The binder, an antibody Fv, covered a patch on a bacterial nucleotidyltransferase made up of a helix with a hydrophobic beginning and an acidic end, together with the neighbouring loops and strand. All structures and outcomes described here were computed, and none was checked in the laboratory.

Target sequence: MAARIPVDRARIAEFCRRHHIRRLALFGSVLRDDFRPDSDVDVLVEFEPGRTPGLAFFSMQDELSELLGRRVDLNTPGDLSRYFRDEVLREAENQYVAA

Starting Fv: VH: QVQLVQSGAEVKKPGSSVKVSCKASGYTSTSSAVHWVRQAPGQGLEWIGYIFISTGRTEYNQKFKDKATITADESTNTAYMELSSLRSEDTAVYYCARVDDDNMYWGQGTLVTVSS VL: DIQMTQSPSTLSASVGDRVTITCSASSSVNYVHWYQQKPGKAPKLLIYTTSNLQSGVPARFSGSGSGTEFTLTISSLQPDDFATYYCHQFKRLPYTFGQGTKVEVK

The predicted pose of the binder on its target:
Amino acid sequence: MAARIPVDRARIAEFCRRHHIRRLALFGSVLRDDFRPDSDVDVLVEFEPGRTPGLAFFSMQDELSELLGRRVDLNTPGDLSRYFRDEVLREAENQYVAA
Amino acid sequence: QVQLVQSGAEVKKPGSSVKVSCKASGYTSTSSAVHWVRQAPGQGLEWIGYIFISTGRTEYNQKFKDKATITADESTNTAYMELSSLRSEDTAVYYCARVDDDNMYWGQGTLVTVSS
Amino acid sequence: DIQMTQSPSTLSASVGDRVTITCSASSSVNYVHWYQQKPGKAPKLLIYTTSNLQSGVPARFSGSGSGTEFTLTISSLQPDDFATYYCHQFKRLPYTFGQGTKVEVK
């Protein structure tokens, strides 16, 4: 399903290249009819192998919130419940995939 | 080397306002926020809000929405926080903080004392 | 708001003790930061994103946890470690800190 917020794909791509992200995707309510104007945006990021950031991960959430104009809940695959992880990884809507 | 240097201590009367500055020196990314945190005497830490200097976009703890106004001047790489309608319970040390890719930086703190 | 509750609020310990501080969140968070603060000084980041040691922080510090329960451990307390420690969540606005744990000389 298409995201229910505007996404500047060029700015997202630049963000992903700078942070060594191979996949950035939206999931959760932002893809559904129950998305509210004040809802957080669930974002999934997968890093290039061996490129998981240290302290920068903290600032990425705030930076991405600025880019999307909404509060972002930033997640890696490992941050997801093991009971829902595979479904989220399969169903999330990509905004950026590295070539 | 990045340093955050805050303006000096202030003694204010109730009902007045104060503006605290936080200037970054050295090379810093414009992609991270400048956060404001307070600590009342003998108390813990309380997050007030943040600003992105490059865009002026802010987020506030609702508790401080009517107390604090956070602004920035991109040309000087300086963030400001103005506290209005000061009361004695606003007496605290106010810190700025920001995160770079590899480090977290804190200002030295600004003591604001509100007394009659 | 997510409330962060630390336990204990005050801890008396001797050099060489193993010290454990817990942080409990009122709803699930992804990560916490841990800070050390000494009187008259700004907080210092010790542990970021739950378990990662900040550069320049001694290896006797470690962090763990997930969901609602997080732990800071000092494996063998040193004189420099008498301070107040705070956990911090940044999942949901407003970002919130625990009330602090003061580690003091026994």

Numbering runs sequentially along each chain. Binder residues are marked VH or VL, and unmarked residues belong to the target. At the start, CDR-H3 and parts of VL surrounded Leu55 and Phe58, CDR-H2 lay over Asp62, Glu63 and Glu66, and CDR-L3 reached toward Arg71 and Asp73. Each trial was compared with the baseline, the best design up to that point.

The first trial, VH Phe52→Leu, replaced a CDR-H2 ring that rested against Asp62, Glu63 and Glu66. Swapped into the baseline, the change was predicted to impair binding. The leucine only grazed Asp62 and Glu66, and nearby VH Thr55 lost its hydrogen bond to Glu66. A broad ring probably covered this face of the helix better than a smaller, branched side chain could.

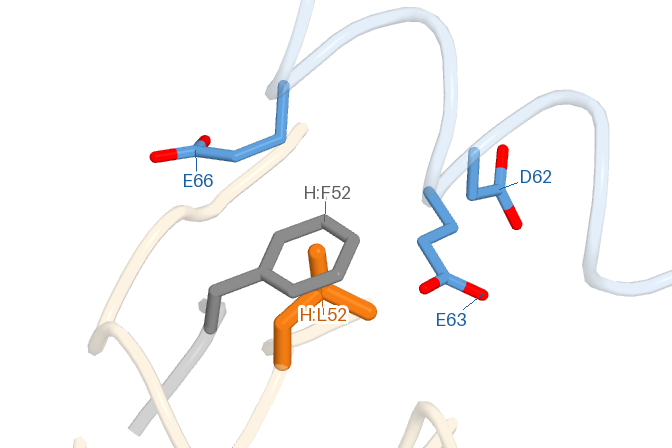
VH Phe52→Leu beside Asp62, Glu63 and Glu66, with the old side chain gray, the new one orange and target residues blue. The close-ups each come from a single predicted structure, whose polar contacts are dashed; the discussion ignores those that don't recur across predictions.

VL Tyr95→Ile altered a CDR-L3 residue that hydrogen-bonded to Asp62 and Arg71 and leaned on the latter. Its predicted effect was to reduce binding sharply. The variant could not be placed reliably on the target, so its contacts were unknown. Isoleucine has neither tyrosine's reach nor its polar tip, and either loss may have mattered.

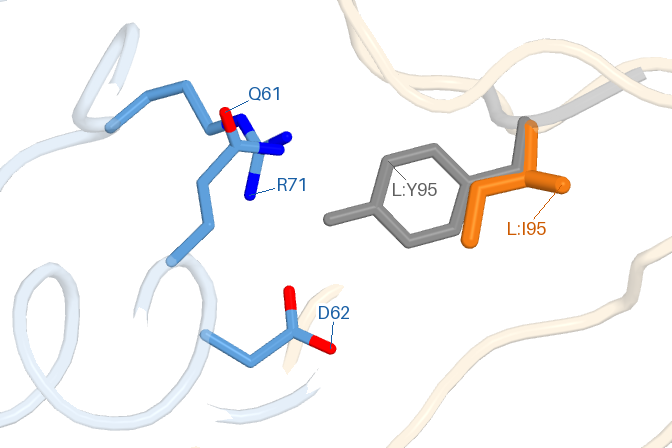
VL Tyr95→Ile, overlaid on the baseline pose, with Gln61, Asp62 and Arg71.

The next trial paired VL Tyr48→Asn with VL Lys91→Glu. The framework tyrosine lay against Gly54 and Leu55, while the CDR-L3 lysine formed a salt bridge with Asp73 and a backbone hydrogen bond to Arg71. Engineered into the baseline, the pair preserved predicted binding. VL Asn48 hydrogen-bonded to the Leu55 backbone, and VL Glu91 met Phe58 and bonded through its backbone to Gln61. New polar contacts, including some from VH, may have offset the lost salt bridge and packing.

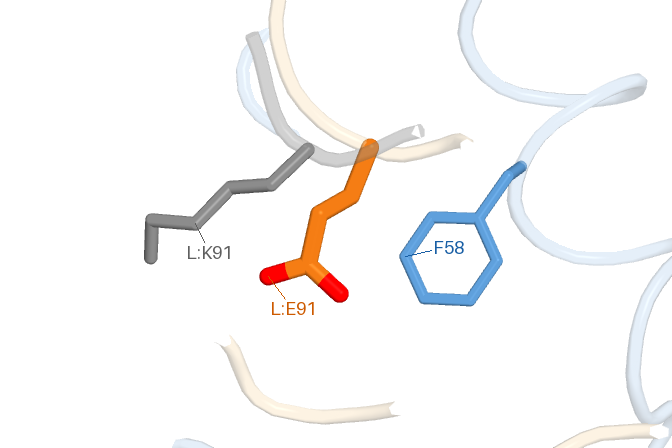
VL Lys91→Glu near Phe58, with the old binder overlaid on the new pose.

VH Asn103→Thr was tried with VL Asn30→Thr. The first asparagine only brushed Leu55, and the second hydrogen-bonded to Asp73. Together, the changes did not alter modelled binding. VH Thr103 remained peripheral, while VL Thr30 contacted Phe57 and hydrogen-bonded to Asp79, which lost its bond to VL Tyr31. This looked like an even exchange of polar partners.

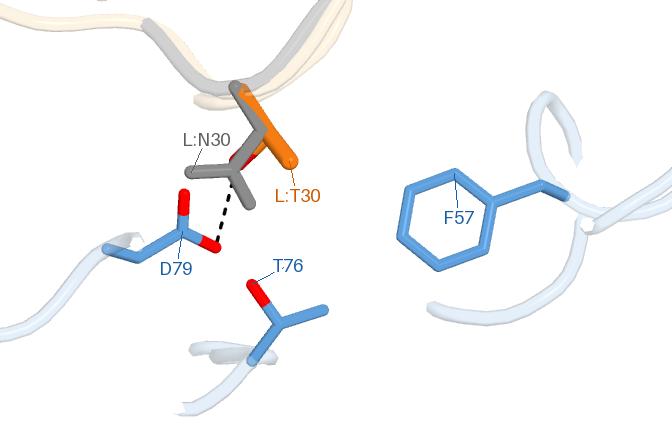
VL Asn30→Thr near Phe57, Thr76 and Asp79, with the old binder overlaid on the new pose.

VH Asp102→Trp and VL His88→Met replaced residues that had only glancing contact with Leu55 and Phe58, respectively. What they did to predicted binding was essentially nothing. VL Met88 settled against Phe58, but the tryptophan, for all its bulk, still hardly reached Leu55. Extra hydrophobic surface offers little unless it becomes buried.

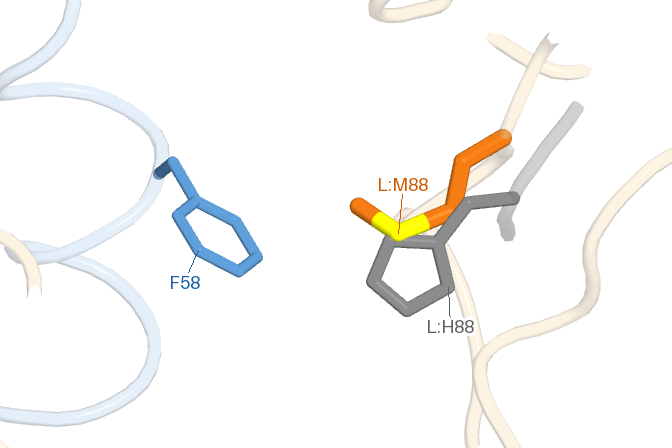
VL His88→Met beside Phe58.

VH Ser31→Thr came with VL Leu93→Phe, at positions that touched Glu63 and Arg71, respectively. In the model, binding held steady. The threonine made only faint contact with Glu63, and the phenylalanine lay on Arg71 as leucine had, apparently doing the same job.

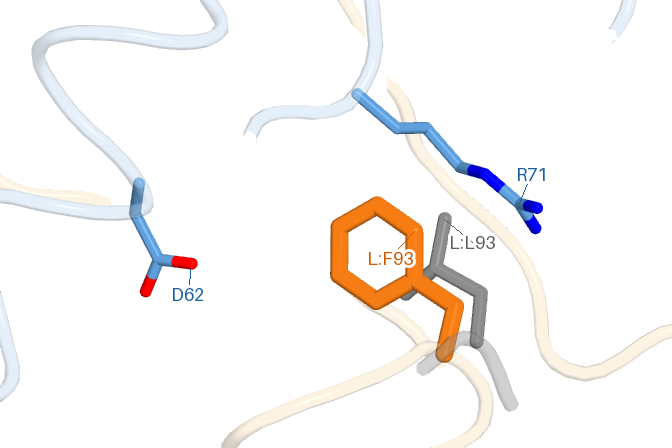
VL Leu93→Phe near Asp62 and Arg71.

Next came VH Asp101→Leu and VL Tyr31→Phe. The aspartate shared a backbone-to-backbone hydrogen bond with Ala56, and the tyrosine contacted Phe57 and hydrogen-bonded to Asp79. Introduced into the baseline, they left predicted binding unchanged. The leucine skimmed His19, Leu55 and Ala56, while the phenylalanine sat against Pro53 and Phe57. Both hydrogen bonds disappeared, though a new salt bridge from VL Arg92 to Asp73 may have compensated.

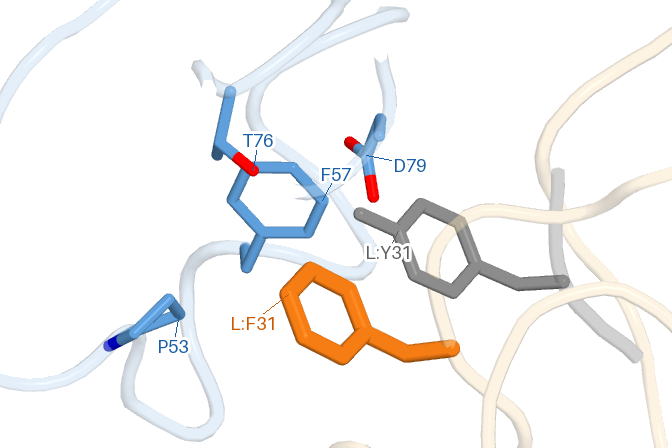
VL Tyr31→Phe with Pro53, Phe57, Thr76 and Asp79.

VL Tyr95→Arg returned to the tyrosine that bonded to Asp62 and Arg71. Its computed effect on binding was negligible. The arginine formed a salt bridge with Asp62, lay along Phe58 and hydrogen-bonded to that residue's backbone. Set beside the isoleucine result, this suggested that the position needed a long side chain with a hydrogen-bonding tip, aromatic or otherwise.

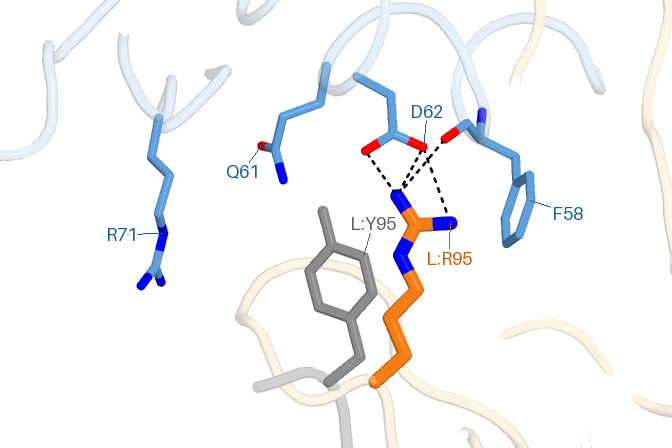
VL Tyr95→Arg with Phe58, Gln61, Asp62 and Arg71.

VL Phe90→Pro and VL Leu93→Ile both fell in CDR-L3. The phenylalanine touched Phe58 and made a backbone hydrogen bond to Gln61, and the leucine rested on Arg71. Built into the baseline, the pair loosened predicted binding. The Gln61 bond and the Arg71 contact survived, but proline did not reach Phe58, and VL Tyr31 lost its bond to Asp79. Poorer coverage of Phe58 was a plausible cause, although neither change was tested alone.

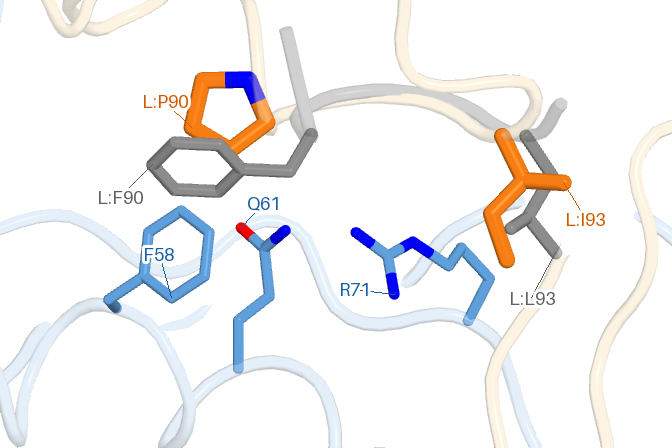
VL Phe90→Pro and VL Leu93→Ile with Phe58, Gln61 and Arg71.

VH Val99→Ser was combined with VL Tyr95→Gln. The CDR-H3 valine nestled among Leu55, Phe58 and Ser59, and the tyrosine bonded to Asp62 and Arg71. These changes were predicted to impair binding severely, and no trustworthy bound arrangement emerged. Serine offers little to a hydrophobic patch and glutamine is shorter than tyrosine, so either or both could have been responsible.

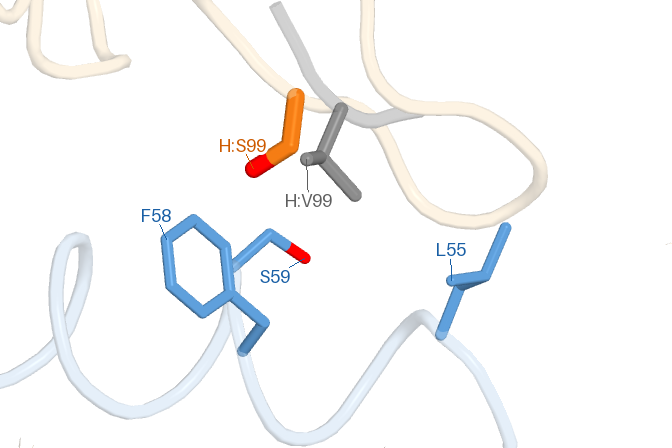
VH Val99→Ser with Leu55, Phe58 and Ser59.

VL Leu93→Arg put a positive charge where leucine had rested on Arg71. Its predicted effect was to improve binding, and the variant became the baseline. The arginine kept the Arg71 contact and added packing against Gln61, a salt bridge with Asp62 and a hydrogen bond to Ser65. These gains apparently outweighed both the like charge of Arg71 and losses elsewhere, including the salt bridge between VL Lys91 and Asp73.

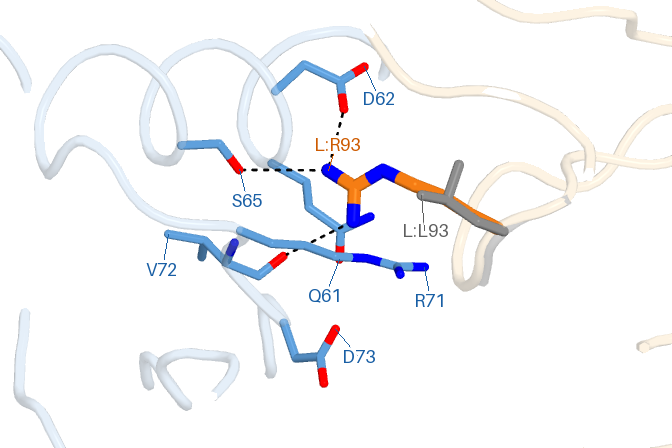
VL Leu93→Arg among Gln61, Asp62, Ser65 and Arg71, with the old binder overlaid on the new pose.

VL Arg93→Ser then replaced that arginine, which spanned Gln61, Asp62, Ser65 and Arg71. Engineered into the baseline, the change greatly loosened predicted binding, and the model found no dependable placement for the Fv. Since leucine and phenylalanine had been accommodated here, lost charge was unlikely to be the whole explanation. Serine was probably also too small to fill the space beside Arg71.

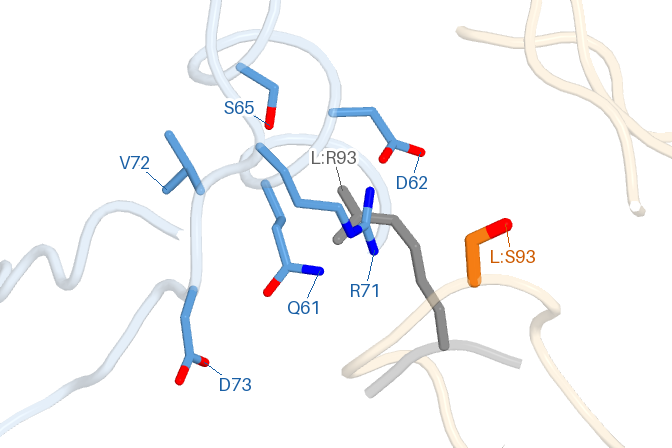
VL Arg93→Ser with Gln61, Asp62, Ser65 and Arg71.

VH Arg57→Tyr changed a CDR-H2 residue that lay against Glu66 and formed a salt bridge with it. Swapped into the baseline, it boosted predicted binding and was carried forward. The tyrosine spread across Ser65, Glu66 and Gly69, while a few VL contacts elsewhere dropped away. Exposed salt bridges are often worth little because water competes for both charges, so a ring covering the end of the helix may have been more useful.

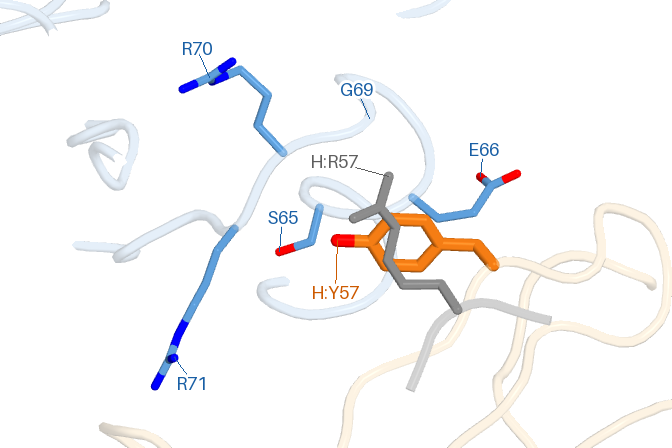
VH Arg57→Tyr with Ser65, Glu66 and Gly69.

VH Val99→Ile was paired with VL Phe90→Met. In this baseline the valine touched Leu55 and Phe58, and the phenylalanine touched Phe57 and Phe58. The pair's computed effect was to improve binding, and both changes were kept. The isoleucine met Leu55 and Ser59, while the methionine lay against Phe58 and bonded through its backbone to Gln61. VH Asp102 gained hydrogen bonds to the backbone of Gly54 and Leu55, although VH His35 and VL His88 lost touch with Phe58. The repacking may have seated CDR-H3 better, but the credit could not be divided.

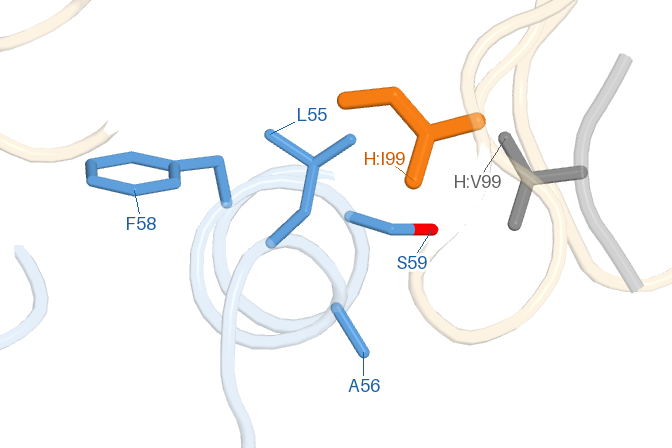
VH Val99→Ile with Leu55, Ala56, Phe58 and Ser59.

VH Phe52→Arg was tried with VL Tyr95→Val. The phenylalanine covered Asp62, Glu63 and Glu66, and the tyrosine now hydrogen-bonded to Gln61 and Asp62. Placed in the baseline, the pair loosened modelled binding drastically. The arginine formed a salt bridge with Glu66 but left Asp62, the valine made no lasting contact, and VH Thr55 came away from Glu66. Each position had already fared poorly with a smaller aliphatic residue, and the new salt bridge evidently could not make up for losing both rings.

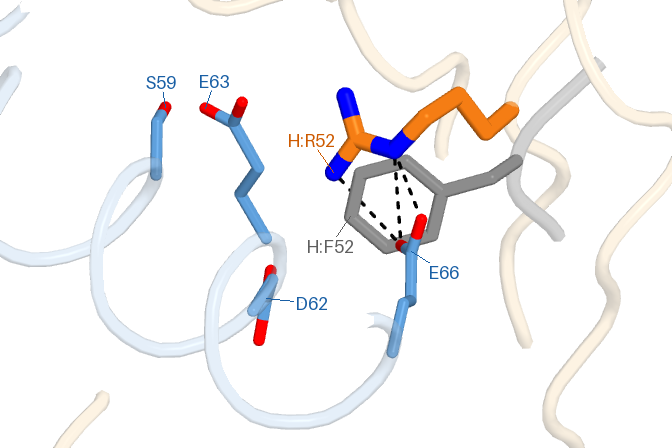
VH Phe52→Arg with Ser59, Asp62, Glu63 and Glu66.

VH Ser31→Asn came with VH Thr55→Ser. The serine by now scarcely reached Glu63, while the threonine touched and hydrogen-bonded to Glu66. Together they boosted predicted binding and entered the baseline. VH Ser55 kept the threonine's contacts, and VH Asn31 added a hydrogen bond to Glu66. An extra donor for that carboxylate was a likely reason, though the changes were not separated.

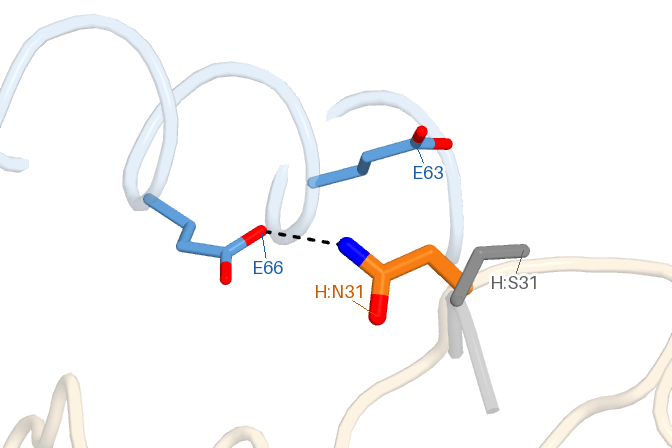
VH Ser31→Asn near Glu63 and Glu66.

VH Tyr57→Pro replaced the ring lying across Ser65, Glu66 and Gly69. Its predicted effect was to reduce binding steeply. Proline touched only Glu66, and the hydrogen bonds from VH Asn31 to Glu66 and from VH His35 to Asp62 vanished. Besides covering less surface, proline's constrained backbone may have distorted CDR-H2.

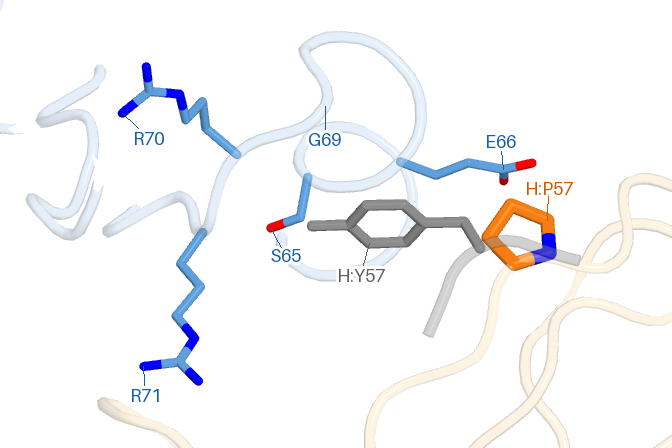
VH Tyr57→Pro with Ser65, Glu66 and Gly69.

The best design overall therefore carried VH Ser31→Asn, VH Thr55→Ser, VH Arg57→Tyr, VH Val99→Ile, VL Phe90→Met and VL Leu93→Arg. It was predicted to bind far better than the starting Fv, and its interface was modelled with confidence.

Final Fv: VH: QVQLVQSGAEVKKPGSSVKVSCKASGYTSTNSAVHWVRQAPGQGLEWIGYIFISSGYTEYNQKFKDKATITADESTNTAYMELSSLRSEDTAVYYCARIDDDNMYWGQGTLVTVSS VL: DIQMTQSPSTLSASVGDRVTITCSASSSVNYVHWYQQKPGKAPKLLIYTTSNLQSGVPARFSGSGSGTEFTLTISSLQPDDFATYYCHQMKRRPYTFGQGTKVEVK

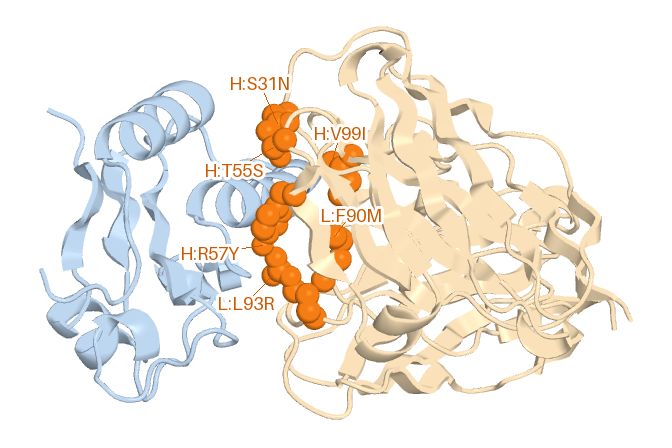
The whole final complex, with the target pale blue, the binder pale orange and side chains that differ from the start as orange spheres.

Taken together, the predictions favored hydrophobic side chains around Leu55 and Phe58, with VH Ile99 and VL Met90 the best pairing tried. Around Asp62 they favored long side chains with polar tips: arginine at VL 93, which also lay against Arg71, and tyrosine or arginine at VL 95. Toward the end of the helix they favored the rings of VH Phe52 and VH Tyr57, with VH Asn31 and VH Ser55 as neutral hydrogen-bond donors to Glu66. Positive charge helped where it came with good packing, but an acidic partner alone did not make arginine the best choice.

Variants with changes at VH 101 to 103 or at VL 30, 31, 48, 88 and 91 made little predicted difference. What the predictions disfavored was a short branched residue at VL 95, serine at VL 93, leucine at VH 52 and proline at VH 57. Arginine at VH 52, serine at VH 99, proline at VL 90 and glutamine at VL 95 also deserved caution, although each was seen only alongside another change.